# Design review: an antibody Fv against a UspA-family protein

An aspartate at the end of a loop, just ahead of a helix, marks this site on the target, a nucleotide-binding protein of the UspA family. The site also takes in a helical face edged with glutamates and a stretch rich in glycine and arginine.

Target sequence: MAPSNVLVALDGSPLAEDALAHALETFECRVTVLNVVTPIDGSMSEGGIVGADEERRQSARERTEQIVERVSTDQDDDRTVETVVEVGDPAEAILSFVDEHDVDHVVIGSHGGDRGRLARRLLGTVTTAVVGEAPVTVTVVR

Starting antibody: VH: EVQLVQSGAEVKKPGESLKISCKGSGYTFKYYQVGWVRQMPGKGLEWMGIIFPYNSDIRYSPSFQGQVTISADKSISTAYLQWSSLKASDTAMYYCARESPFSDPLDFWGQGTLVTVSS VL: DIQMTQSPSSLSASVGDRVTITCRASQSIGSELNWYQQKPGKAPKLLIYAADNLQSGVPSRFSGSGSGTDFTLTISSLQPEDFATYYCQQYYTYPETFGQGTKVEVK

Every structure and outcome here is a computed prediction, with no laboratory measurement behind it. Numbering is sequential along each chain, and binder residues are marked heavy or light. Each trial modifies the baseline, the best design so far, and is compared with it.

## The heavy loops and light-chain rim

Trial 1. Predicted binding verdict for heavy T28→V/Y32→F/F102→G: greatly worsened. In the baseline, heavy T28 hydrogen-bonds to target D89, that aspartate, and to E92. Heavy Y32 also bonds to D89, while heavy F102 rests against target D11, T38, P90 and V126. The variant cannot be placed reliably, so blaming the lost hydroxyls and ring is an inference.

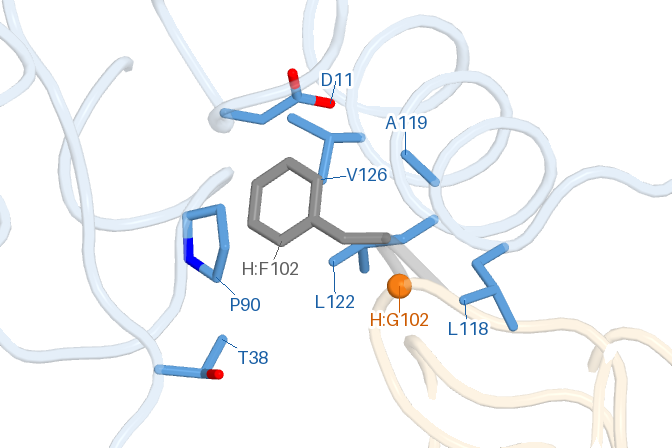
Heavy F102→G near target D11, T38, P90 and V126, with the old side chain gray, the new orange and the target blue. Only one of the repeated predictions is pictured each time, with dashes for its possible hydrogen bonds; the discussion ignores those that don't recur across predictions.

Trial 2. The short version for heavy Y54→F/light T93→D: likely better binding. Heavy 54 gives up its hydrogen bond to target E133 but keeps its packing and adds G132. Light 93 trades contact with target R117 for a salt bridge to R121. A nonpolar ring plausibly suits the helical face, and an acid the arginine-rich stretch, though neither change is isolated. Both enter the baseline.

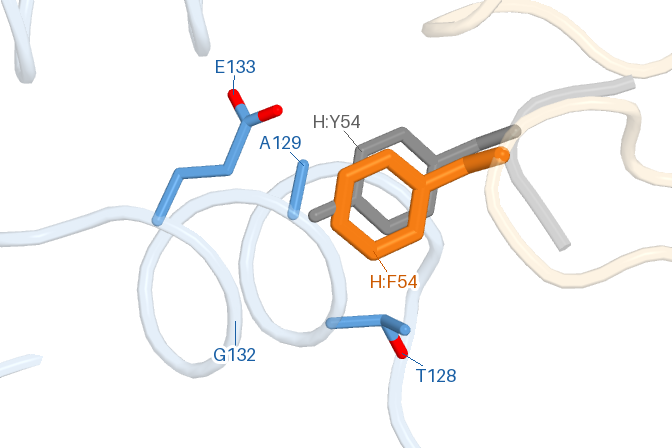
Heavy Y54→F beside target T128, A129, G132 and E133.

Trial 3. Within the binder, heavy Y32→D/heavy I50→W/light E32→G sharply decreases predicted affinity. Heavy Y32 had bonded to target D89 and light E32 to the target G116 backbone, while heavy I50 had no consistent partner. No dependable structure emerges, although an acid facing D89 could be repelled.

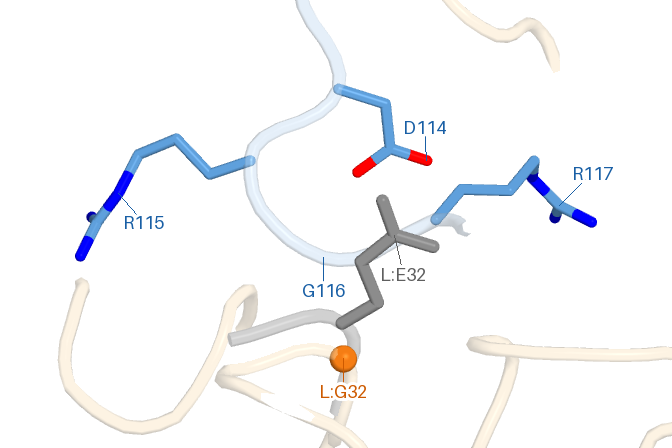
Light E32→G near target D114, R115, G116 and R117.

Trial 4. Predicted binding for light Y92→F/Y94→V: steady. Light 92 loses its hydrogen bond and packing with target R120, and light 94 its packing with target R117. The replacements only graze the target, suggesting that those contacts add little. The baseline stays.

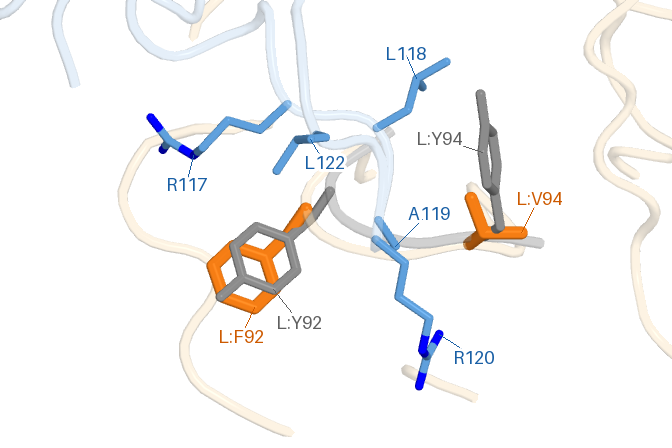
Light Y92→F/Y94→V near target R117, A119 and R120.

## CDR-H3 and its neighbouring loops

Trial 5. In short, heavy Y32→D/S103→L likely binds far worse. Heavy 32 loses target D89, and the antibody shifts. Heavy L103 reaches target G12, where serine had no regular contact, and light E32 gains a salt bridge to target R115. These additions apparently cannot make up for the disruption.

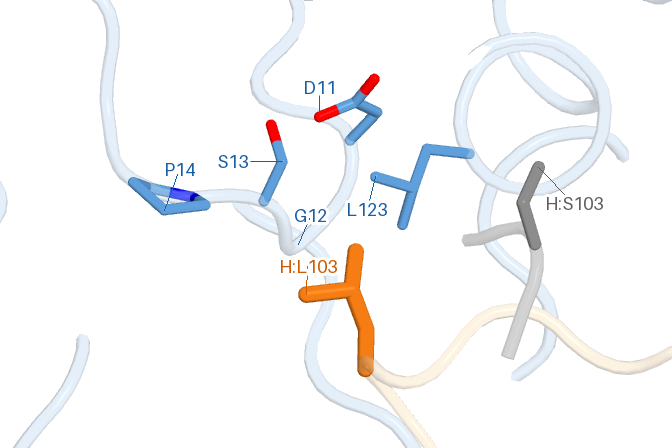
Heavy S103→L near target D11, G12 and S13, with the old binder laid onto the new pose.

Trial 6. The heavy F102→Y/heavy D104→Y/light E32→S change increases predicted affinity. Heavy 102 retains target D11, P90 and V126. Heavy 104, previously just brushing target R117, now lies against G112 and R115 and bonds to the G112 backbone. Light 32 moves its hydrogen bond from the backbone of target G116 to that of D114, and light Y91, Y92 and D93 gain contacts along the same loop. Closer engagement of this loop, whose glycines leave the backbone accessible, may explain the joint gain. All three changes carry forward.

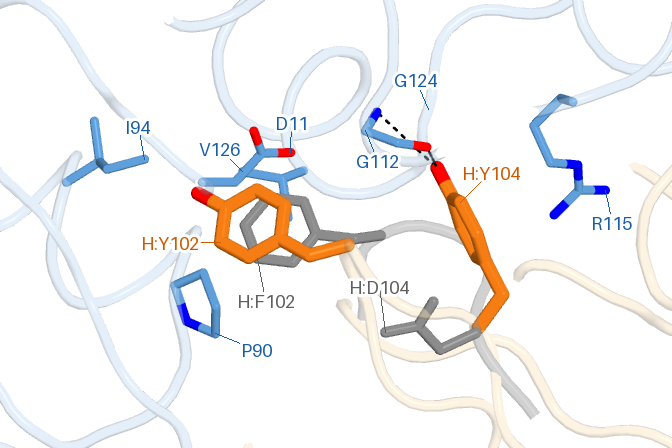
Heavy F102→Y/D104→Y among target D11, P90, G112, R115 and V126.

Trial 7. The computed verdict on heavy Y32→S/P101→W: much weaker binding. Serine fails to hold target D89. Tryptophan keeps target P90 and adds V126, but the antibody moves and heavy Y102 loses both, as though the rings compete for space. Light S32 also loses its bond to target D114.

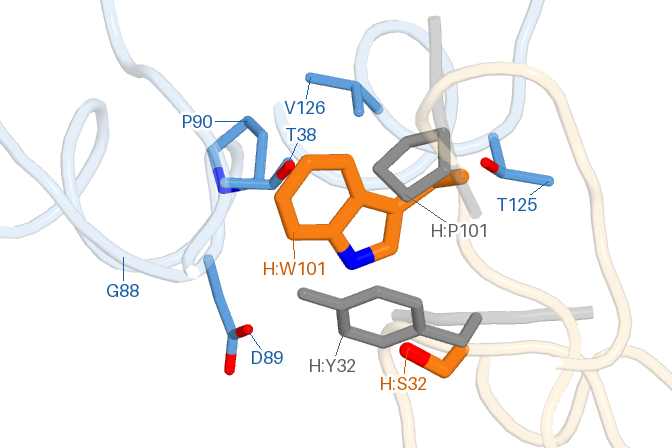
Heavy Y32→S/P101→W near target D89, P90 and V126.

Trial 8. The short version for heavy T28→N/Y32→M/F52→Y: likely far worse binding. Heavy 28 keeps only its backbone bond to target D89, which methionine scarcely reaches. Heavy Y52 adds a bond to the target T125 backbone, and light D93 a salt bridge to target R120, but light Y92 loses loop contacts. The weakened hold on D89 is a plausible cause.

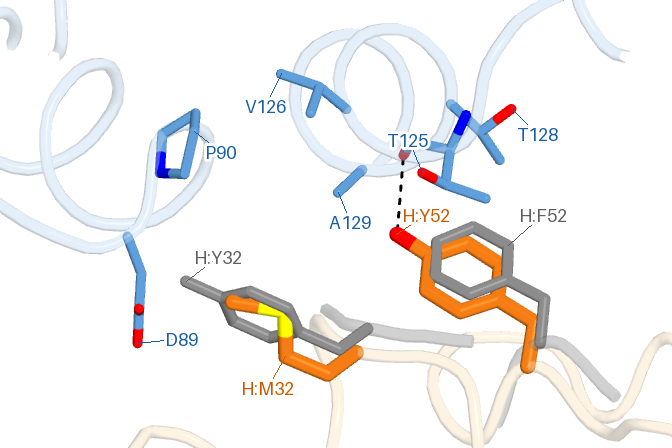
Heavy Y32→M/F52→Y near target D89, T125 and T128.

Trial 9. Within the binder, heavy Y31→F/Y104→H leaves predicted affinity about level. Heavy 31 loses its hydrogen bond to target E133 and adds packing with L95. Heavy 104 lets go of target G112 but bonds to R115. Both retain a ring against the target, which may matter more than either hydroxyl. Neither change is kept.

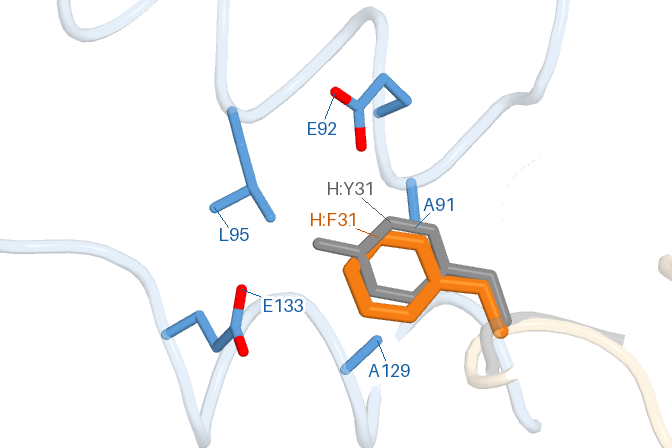
Heavy Y31→F beside target A91, E92, L95, A129 and E133.

Trial 10. Predicted binding verdict for heavy T28→S/N55→L/S100→I: greatly worsened. In the baseline, heavy T28 bonds to target D89 and E92, heavy N55 skims target T128, and heavy S100 has no stable partner. Serine could in principle keep threonine's bonds, and without a trustworthy pose the loss remains unexplained.

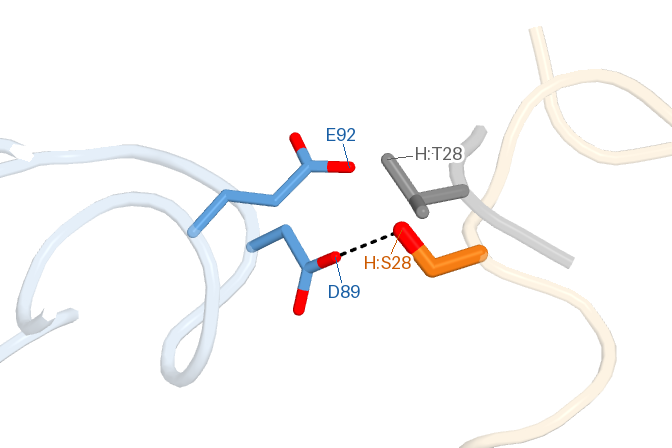
Heavy T28→S beside target D89 and E92.

## CDR-H3 and the light chain

Trial 11. In brief, heavy F108→H/light Y92→W likely leaves binding unchanged. Histidine preserves packing with target D41 and adds a hydrogen bond. Tryptophan keeps target R115 and the backbone pairing with G116 but loses D114, while light D93 sheds contacts. Gains and losses may cancel, and the baseline stands.

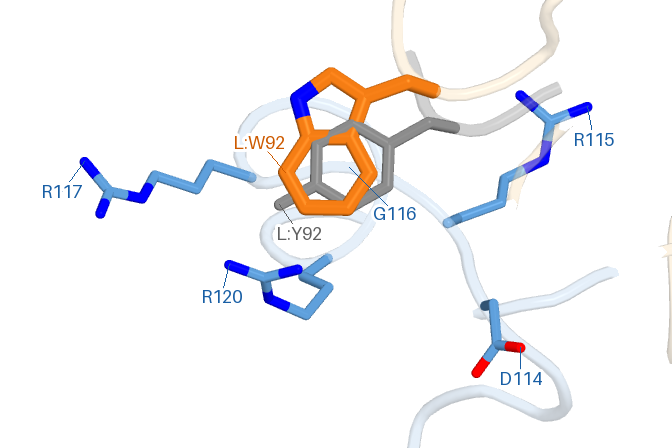
Light Y92→W near target D114, R115 and G116.

Trial 12. The heavy P101→W/light Q55→L change decreases predicted affinity. Heavy 101 leaves target P90 for R115, L118, L122, G124 and T125. Light 55, formerly grazing target M44, settles against D41. The antibody shifts, and light Y91 and Y92 lose their backbone bonds to the target loop. The bulky tryptophan may win its contacts by displacing better ones.

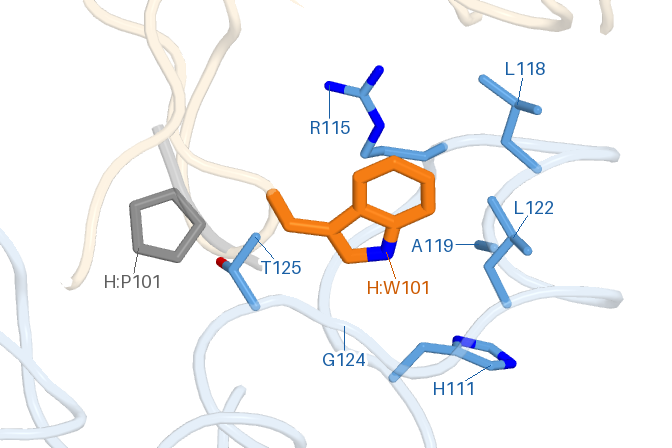
Heavy P101→W among target R115, L118, L122 and T125.

Trial 13. The modelled verdict on heavy S100→R/light I29→M: binding holds steady. Arginine reaches target T38, which serine did not, and light 29 loses a faint contact with target D114. Light Y94 picks up target L122 as heavy Y31 loses packing with target E133. These exchanges seem peripheral, and the baseline is unchanged.

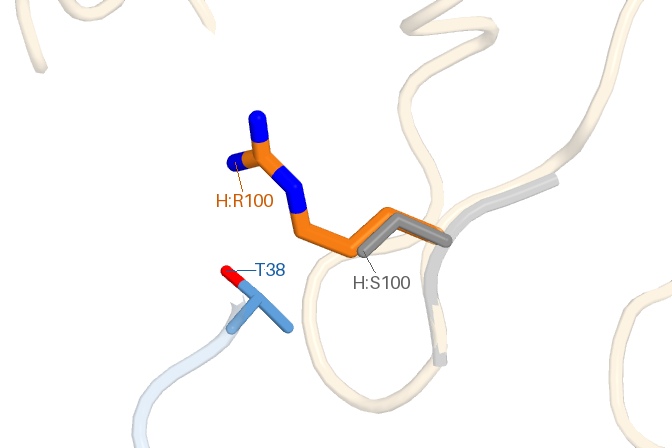
Heavy S100→R beside target T38.

## Around the target helices

Trial 14. The short version for heavy Y32→N/heavy F52→L/light Y92→F: likely much worse binding. Asparagine still bonds to target D89 but lacks the ring's packing. Leucine hardly reaches target T125 and T128, and light 92 leaves target D114 through G116. As the pose moves, heavy T28 loses bonds too. A hydrogen bond alone may not replace heavy Y32, though the other changes cloud that reading.

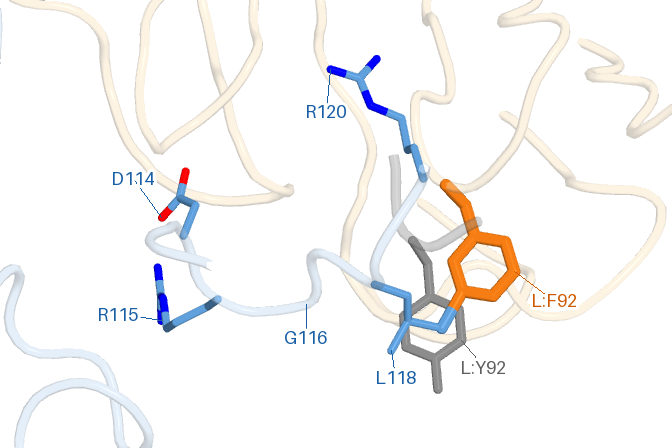
Light Y92→F near target D114, R115, G116 and L118.

Trial 15. Within the binder, heavy Y32→L/P101→L greatly decreases expected affinity. Heavy 32 loses target D89, and heavy L101 covers target P90 and V126. In the shifted pose, heavy Y102 leaves those residues for target V36 and T38. As in trial 7, a larger residue at heavy 101 appears to displace its neighbour.

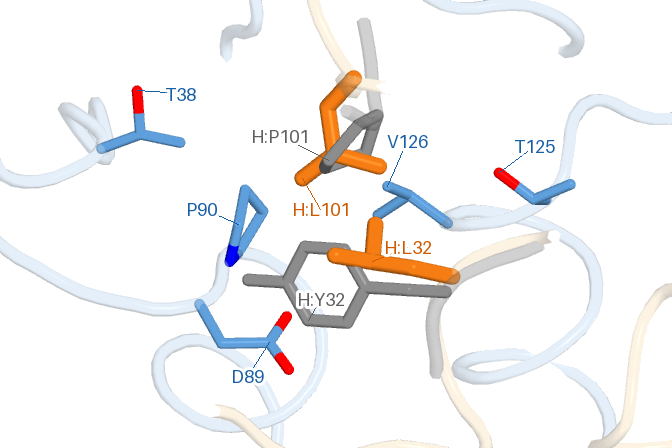
Heavy Y32→L/P101→L near target T38, D89, P90 and V126.

Trial 16. Predicted binding for heavy T28→N/F54→N: far worse. The change removes both the threonine bonded to target D89 and E92 and the ring covering target T128, A129, G132 and E133. Asparagine probably covers that helix poorly, but with no reliable structure either substitution could be responsible.

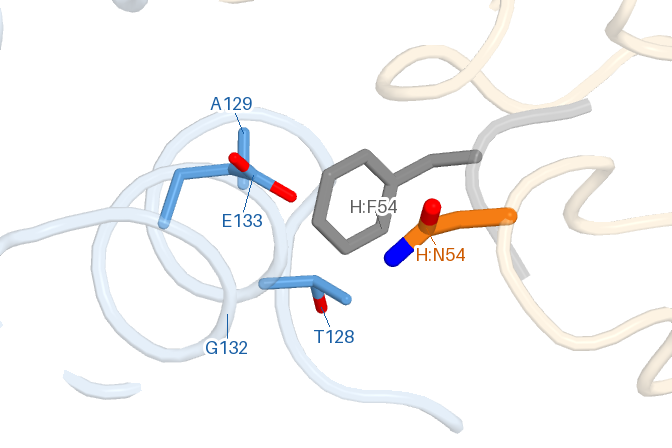
Heavy F54→N near target T128, A129, G132 and E133.

## The whole interface

The best design comes from trial 6 and carries heavy Y54→F/F102→Y/D104→Y and light E32→S/T93→D. It is predicted to bind far better than the start, with moderate confidence in the modelled interface.

Final antibody: VH: EVQLVQSGAEVKKPGESLKISCKGSGYTFKYYQVGWVRQMPGKGLEWMGIIFPFNSDIRYSPSFQGQVTISADKSISTAYLQWSSLKASDTAMYYCARESPYSYPLDFWGQGTLVTVSS VL: DIQMTQSPSSLSASVGDRVTITCRASQSIGSSLNWYQQKPGKAPKLLIYAADNLQSGVPSRFSGSGSGTDFTLTISSLQPEDFATYYCQQYYDYPETFGQGTKVEVK

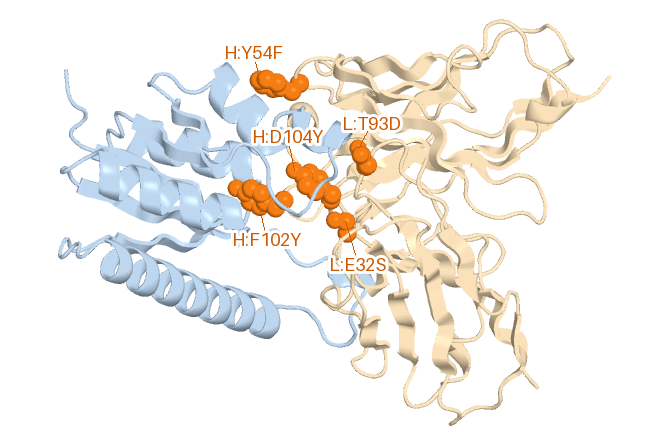
The final complex, with the target pale blue, the binder pale orange and side chains that differ from the start as orange spheres.

The predictions favor threonine at heavy 28 and tyrosine at heavy 32, both hydrogen-bonding to target D89. Every trial altering either fares far worse, although neither is ever changed alone. Along the target helices, they favor aromatic rings at heavy 31, 52, 54 and 102, with hydroxyls apparently optional at 31 and 54, and a compact proline at heavy 101.

For the target's glycine- and arginine-rich stretch, the favored combination is a hydrogen-bonding ring at heavy 104, serine at light 32 and aspartate at light 93. Light 92 and heavy 108 appear to tolerate some exchange of rings. The predictions argue against an acid at heavy 32, extra bulk at heavy 101, and new contacts gained at the cost of shifting the antibody.